# Substitutions in a minibinder against Blastocystis Rpp30

The binder covers a surface of ribonuclease P subunit Rpp30 from Blastocystis that is built largely from loops, where exposed backbone and polar groups lie among aliphatic and aromatic side chains. The 92-residue minibinder meets it with helices 3 and 4. All structures and binding changes here are computed, not measured.

Target sequence: MERYTKEKTFAIIDEKLKSIREKFQKDQQMDMAEFYDLFTRSNELIHVVDCRSQEEFDECHISGAYTLADYYGHTEWRGLPIRAFFYSRIGERSAAAVEEALKQGIKAYNVNGGLIEWLHYNGYCDFKDDGEEKRVNVVDKEFAPMVPEGMTPVFRED

Starting binder: MEELLKKVKEIMKGVLEKGDEKRKKAIKAVKEYMIKKGFKTPEEVLAFLEEVVKEMKEFFAENGLKQKYLRQFINDLIEAYYEMVQLIKKNQ

The predicted pose of the binder on its target:
């Protein structure tokens, strides 16, 4: 399968996120360049929350991420200084989760670009079967060419 | 703090075979240290735990240890942070 360039992938994501970025203040969203730097270089304690399905999570997720269900089952600390970074495939499903988290007093951020941009940053991931085949479930065929070379997109045929 | 970090690093170096057990032992040591230290504010606890994160990130990088285990350890530090904040609130 032919893959998009990083530039084309990010341009497609930017277009899809245009209205979503307008929903959030600066302290409620974060672009991938800043999030990647925070995750890898800062010593800040943060939560990373995967808002995708369990099936998507099981195949590949940001290293140390909670599923949304696990996050709410273990920690729900309104007003605490620990920021929670919510991600999805590109930032669409997580936007709704952030809106709800903000109502509950969580210091929530939508991660613009989601897992797909994270992969293009070579961000640390936990892969099923220790990454023998780096499978990335994107659910929809439309997103398959957005997965970096060296990884195997998984999607439902429509 | 130096003696604690040496102990935590030694425990976590063995994480590959019995990761959950080793991680829980290391976290217990961190929690016992915080209780003995007697931190009075959530800010003090957080600053301490961020220093632990710094030291363990460097340790994992220097020893080629997998990021998966570092991230599990950091998640457990967050749980410890919450437990300490609750303890501080009960004592107020």
């Amino acid at each position: 399968m032919e893959r998009y360039t990083k530039e084309k992938t990010f341009a497609i994501i930017d277009e899809k996120l245009k209205s979503i970025r307008e929903k959030f203040q600066k302290d409620q969203q974060m672009d991938m360049a800043e999030f990647y730097d925070l995750f890898t270089r800062s010593n800040e304690l943060i939560h990373v929350v995967d808002c995708r399905s369990q099936e998507e999570f099981d195949e590949c997720h940001i290293s140390g991420a909670y599923t949304l269900a696990d996050y709410y089952g273990h920690t729900e600390w309104r007003g605490l200084p620990i920021r929670a970074f919510f991600y999805s495939r590109i930032g669409e499903r997580s936007a709704a989760a952030v809106e709800e988290a903000l109502k509950q007093g969580i210091k929530a951020y939508n991660v613009n670009g989601g897992l797909i941009e994270w992969l293009h940053y070579n961000g640390y991931c936990d892969f099923k079967d220790d990454g023998e085949e780096k499978r990335v479930n994107v659910v929809d065929k439309e997103f398959a060419p957005m997965v970096p070379e060296g990884m195997t997109p998984v999607f439902r045929e429509d | 703090m130096e003696e604690l970090l040496k102990k935590v690093k030694e425990i976590m170096k063995g994480v590959l075979e019995k990761g959950d057990e080793k991680r829980k032992k290391a976290i217990k040591a961190v929690k016992e240290y915080m209780i003995k230290k007697g931190f009075k504010t959530p800010e003090e606890v957080l600053a301490f735990l961020e220093e632990v994160v710094k030291e363990m990130k460097e340790f994992f990088a220097e020893n080629g240890l997998k990021q998966k285990y570092l991230r599990q350890f950091i998640n457990d530090l967050i749980e410890a942070y919450y437990e300490m904040v609750q303890l501080i609130k009960k004592n107020q």

Target residues are labelled as such; all others belong to the binder.

## L16N

Leu16, in helix 1, has no steady contact with the target. The binder with L16N is a stronger predicted hit than the starting design and becomes the running best. Asn16 makes no steady contact either, so the interface does not explain the gain.

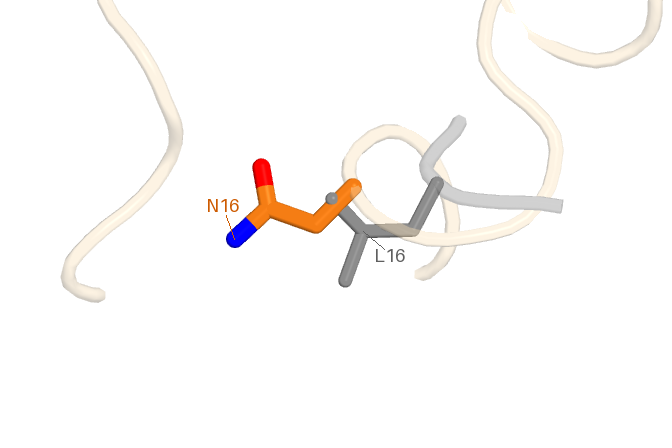
L16N, with the old side chain gray and the new one orange; target residues, blue in close-ups, are too distant to appear. Dashes in these pictures mark polar contacts in a single prediction; some don't hold up in repeat predictions, and the text doesn't count them.

## L46M/E50Q/R71Y/E79Q

In helix 3, Leu46 touches target Leu45, and Glu50 target Asn43 and Glu44. In helix 4, Arg71 lies against target Phe39, Ser63 and Gly64, while Glu79 has no steady partner. With these substitutions, predicted binding improves, and all four are carried forward.

Tyr71 hydrogen-bonds to the backbone of target Phe39 and nestles against target Phe39, Ser63 and Tyr124. Gln79 hydrogen-bonds to target Glu76 and Trp77. Met46 retains target Leu45, Gln50 keeps only target Asn43, and Tyr81 loses target Ile82. A ring plausibly suits the aromatic patch, and an amide may approach target Glu76 more easily than an acid, but no substitution can be credited alone.

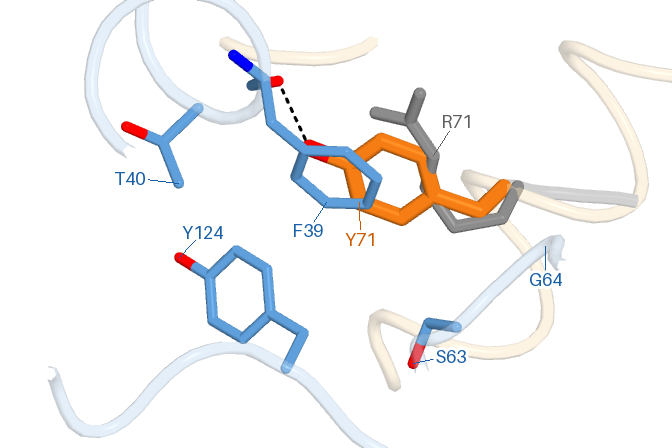
R71Y with target Phe39, Ser63, Gly64 and Tyr124.

## Q50E

Gln50 rests against target Asn43. Predicted binding after reverting it to glutamate is on par with that of the running best, which keeps glutamine. Glu50 holds the same contact, and Lys66 gains a salt bridge to target Asp130. Amide and acid appear interchangeable here.

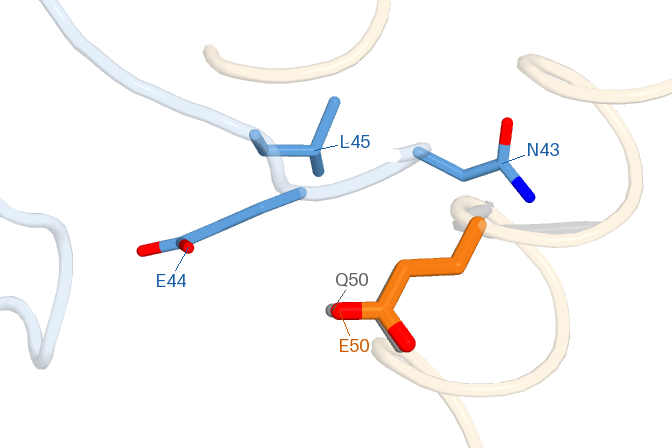
Q50E with target Asn43, Glu44 and Leu45.

## K54E

Lys54, a turn further along helix 3, also touches target Asn43. The K54E mutant is about level with the running best in modelled binding and is not kept. Glu54 hardly reaches that asparagine, suggesting the contact contributes little.

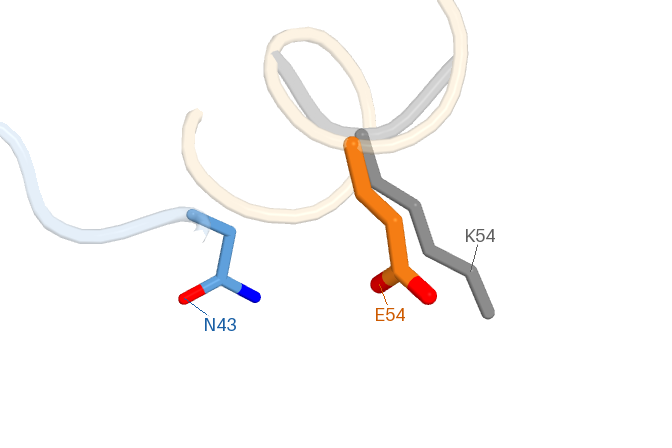
K54E beside target Asn43.

## K68H

Lys68, in helix 4, forms a salt bridge with target Asp130. The binder with K68H is predicted to be a comparable hit, and the running best stands. His68 instead contacts and hydrogen-bonds to target Asp126, while Gln79 loses its bond to target Glu76. The new pairing may offset the losses.

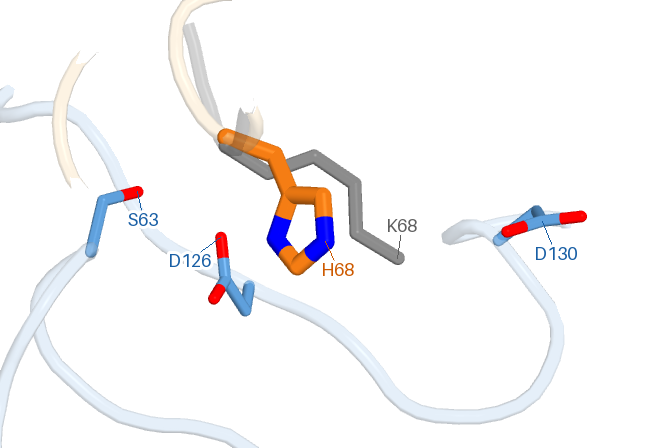
K68H with target Ser63, Asp126 and Asp130.

## K54S/K66L/Q67L/I78L

Lys54 touches target Asn43, and loop residue Lys66 grazes target Asp130. In helix 4, Gln67 meets target Tyr124, and Ile78 sits against target Leu45, His47 and Ile82. Computed binding worsens with this set, which is dropped.

Leu67 and Leu78 keep the same partners, while Ser54 and Leu66 only skim the target. Tyr71 loses its backbone hydrogen bond, and Tyr81 shifts from target Pro81 to target Ile82. These indirect changes may account for the decline.

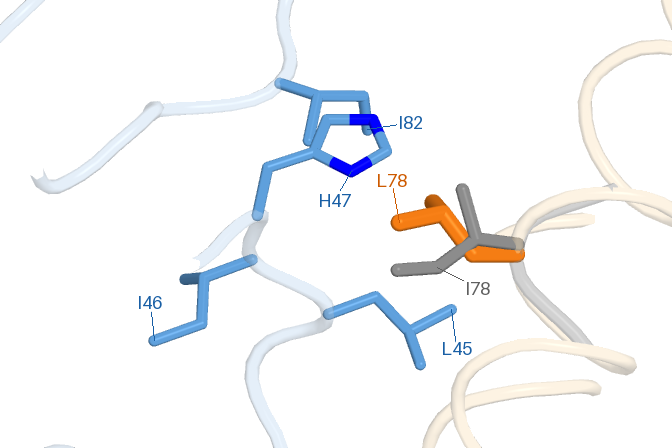
I78L with target Leu45, His47 and Ile82.

## M46Y

Met46 lies against target Leu45. Binding after M46Y is expected to match that of the running best, so methionine stays. Tyr46 adds a hydrogen bond to that leucine's backbone, but Ile78 loses target Ile82 and Gln79 its bond to target Glu76. Gains and losses possibly cancel.

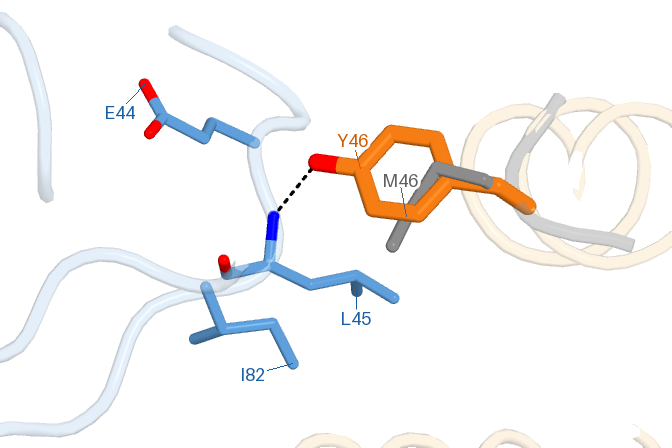
M46Y with target Glu44, Leu45 and Ile82.

## A61K

Ala61, in helix 3, has no steady target partner. The A61K mutant is essentially no different from the running best in predicted binding and is not adopted. Lys61 also finds no partner, and a new salt bridge between Lys66 and target Asp130 brings no evident benefit.

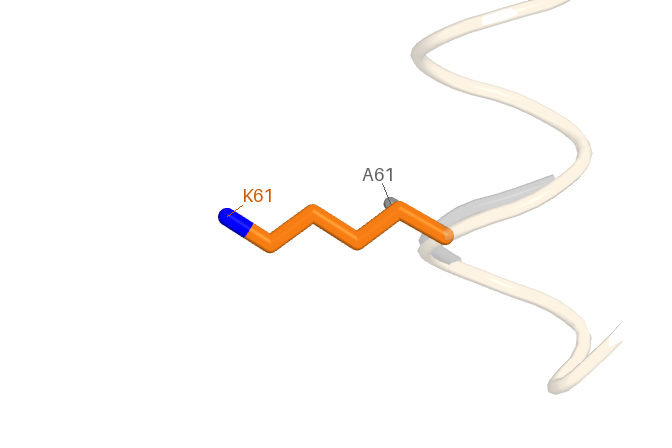
A61K, with no target residue near enough to draw.

## V53D/Q67W/K68V/I74W

Val53 contacts target Asn43, Gln67 meets target Tyr124, Lys68 pairs with target Asp130, and Ile74 of helix 4 brushes target Leu45. This mutant is a far weaker predicted hit than the running best and is discarded. It cannot be placed reliably on the target, so its contacts are unknown. An acid and bulky indoles at the interface may prevent the helices from seating.

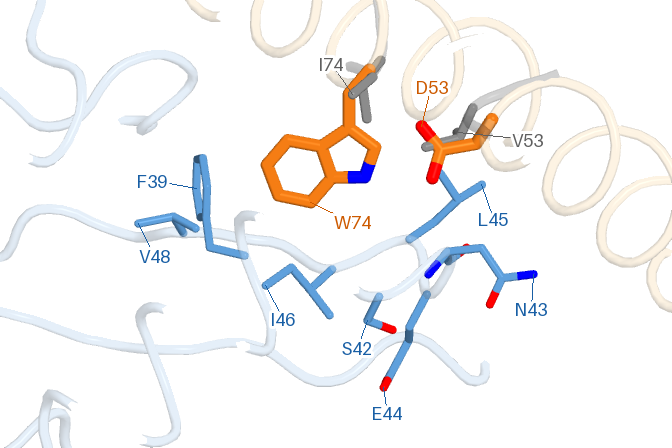
I74W and V53D with target Phe39, Asn43 and Leu45.

## Q50R/K54Y/Q67Y/Y71N

Gln50 and Lys54 touch target Asn43, Gln67 touches target Tyr124, and Tyr71 spans target Phe39, Ser63 and Tyr124. Modelled binding worsens with these substitutions, and none is kept.

Arg50 gains hydrogen bonding to target Asn43, which Tyr54 scarcely reaches, and Tyr67 stays on target Tyr124. Asn71 bonds to target Ser63 but gives up target Tyr124 and the backbone bond to target Phe39. Losing the ring at 71 may outweigh the new polar contacts.

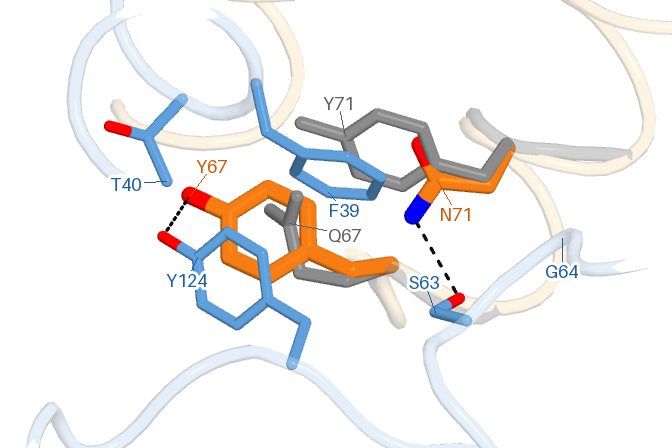
Y71N and Q67Y with target Phe39, Ser63 and Tyr124.

## L49D/K57Q/N75S/I78L

In helix 3, Leu49 covers target Leu45, and Lys57 hydrogen-bonds to the backbone of target Phe39 and Ser42. In helix 4, Asn75 bonds to the backbone of target Gly64 and touches target Tyr66, while Ile78 meets target Leu45, His47 and Ile82. Predicted binding after these substitutions is far worse than that of the running best, which stands.

Asp49 puts a charge against hydrophobic target Leu45. Gln57 keeps only target Ser42, Ser75 trades the backbone bond for one to target Tyr66, and Leu78 retains its neighbours. The cost of stripping water from an acid and the lost backbone bonds are both plausible causes.

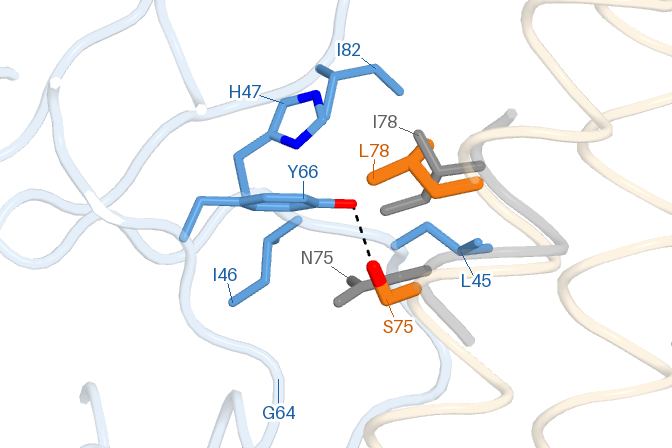
I78L and N75S with target Leu45, His47, Gly64, Tyr66 and Ile82.

## K68E/Y71N/N75R/Y81F

Lys68 pairs with target Asp130, Tyr71 and Asn75 bond to the target backbone, and Tyr81 of helix 4 lies on target Leu80 and Pro81. This mutant is a far weaker predicted binder than the running best and is dropped.

Glu68 now sits near the like charge of target Asp130. Asn71 and Arg75 lack the backbone bonds to target Phe39 and Gly64, whereas Phe81 keeps its packing and adds target Ile82. Repulsion and lost hydrogen bonding probably act together.

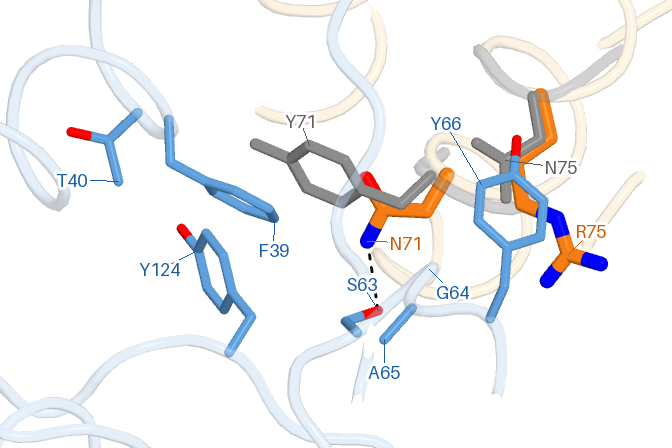
Y71N and N75R with target Phe39, Ser63, Gly64 and Tyr66.

## I78A

Ile78 sits against target Leu45, His47 and Ile82. The binder with I78A is computed to be a comparable hit to the running best, which keeps isoleucine. Ala78 makes only glancing contact with those residues, and Gln79 loses its bond to target Glu76. The isoleucine's packing apparently contributes less than its contacts suggest.

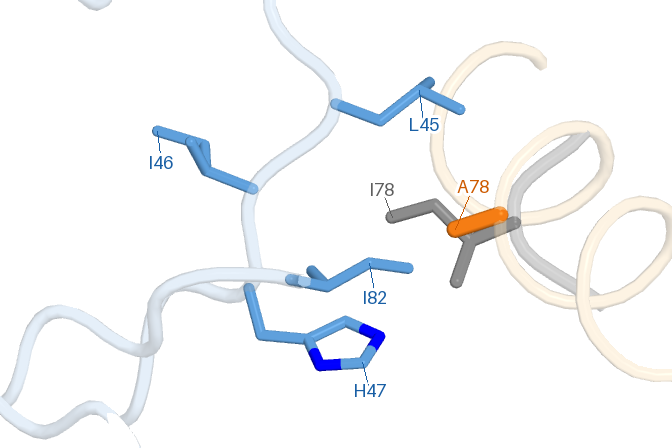
I78A with target Leu45, His47 and Ile82.

## K54D/K57S/I74K/Y81A

Lys54 touches target Asn43, Lys57 bonds to the backbone of target Phe39 and Ser42, Ile74 grazes target Leu45, and Tyr81 covers target Leu80 and Pro81. Predicted binding worsens sharply, and the set is discarded.

Asp54 and Ser57 both hydrogen-bond to target Asn43, but the backbone bonds from positions 57 and 71 disappear. Lys74 presses on target Leu45, which Leu49 no longer contacts, and Ala81 keeps only target Leu80. Serine is probably too short to replace lysine, and a charge may disturb the hydrophobic patch.

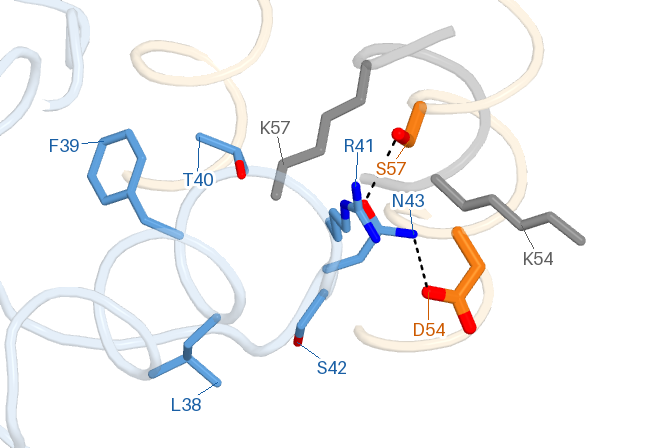
K57S and K54D with target Phe39, Ser42 and Asn43.

## L49M/Q50E/K68A/I78W

Leu49 and Ile78 share target Leu45, Gln50 touches target Asn43, and Lys68 pairs with target Asp130. Modelled binding after these substitutions is far worse than that of the running best, which is retained. No dependable bound structure emerges. Since Q50E alone is neutral, crowding by Trp78 is a plausible cause, though L49M and K68A may contribute.

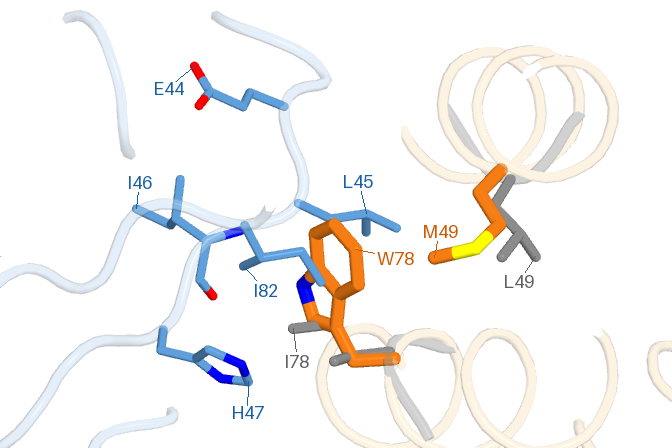
I78W and L49M laid onto the earlier design's pose, with target Leu45, His47 and Ile82.

## N75Y/Q79Y/Y81F/Y82Q

Along helix 4, Asn75 bonds to the backbone of target Gly64, and Gln79 to target Glu76 and Trp77. Tyr81 lies on target Leu80 and Pro81, and Tyr82 on target Glu76 and Leu80. This mutant is predicted to be a far weaker binder than the running best and is not kept.

Tyr75 leans on target Tyr66 and Trp77, Tyr79 bonds to target His74, and Phe81 and Gln82 keep and extend their packing. The original hydrogen bonds from 75 and 79 are gone, and added aromatic contact seemingly cannot replace them.

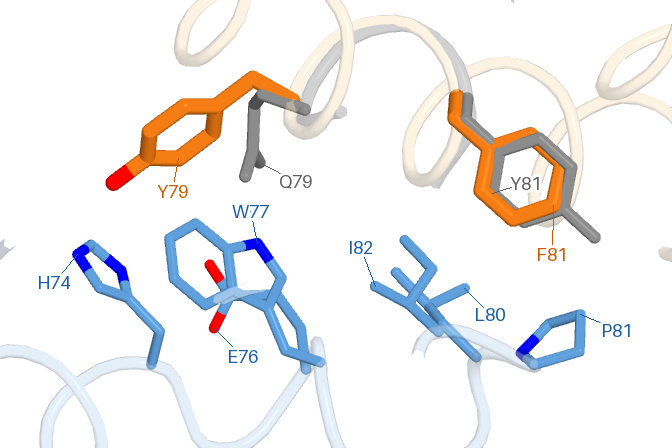
Y81F and Q79Y with target His74, Trp77, Leu80 and Pro81.

## The best design: L16N/L46M/E50Q/R71Y/E79Q

The overall best, predicted to bind better than the start, is: MEELLKKVKEIMKGVNEKGDEKRKKAIKAVKEYMIKKGFKTPEEVMAFLQEVVKEMKEFFAENGLKQKYLYQFINDLIQAYYEMVQLIKKNQ

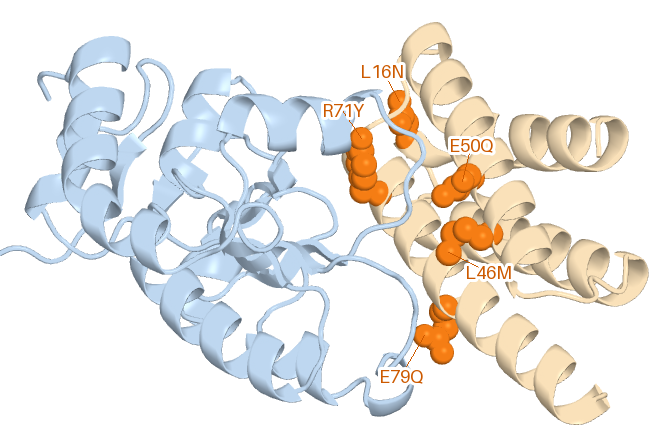
The final complex, with the target pale blue, the binder pale orange and side chains that differ from the start as orange spheres.

## What Rpp30 wants from a binder

The predictions favor side chains that reach the target's backbone: a long donor at Lys57, an aromatic ring with a hydroxyl at Tyr71, and a compact amide at Asn75. They also favor neutral Gln79 beside target Glu76, hydrophobic Leu49 on target Leu45, and a ring at 81 over target Leu80 and Pro81. These preferences are inferred from combined substitutions; the only isolated gain, Asn16, lies off the interface.

Positions 46, 50, 54, 61, 68 and 78 each tolerate the single substitution tried. The predictions disfavor designs that bring charge against target Leu45, place an acid beside target Asp130, put tryptophan at 74 or 78, or give up the backbone hydrogen bonds for other contacts.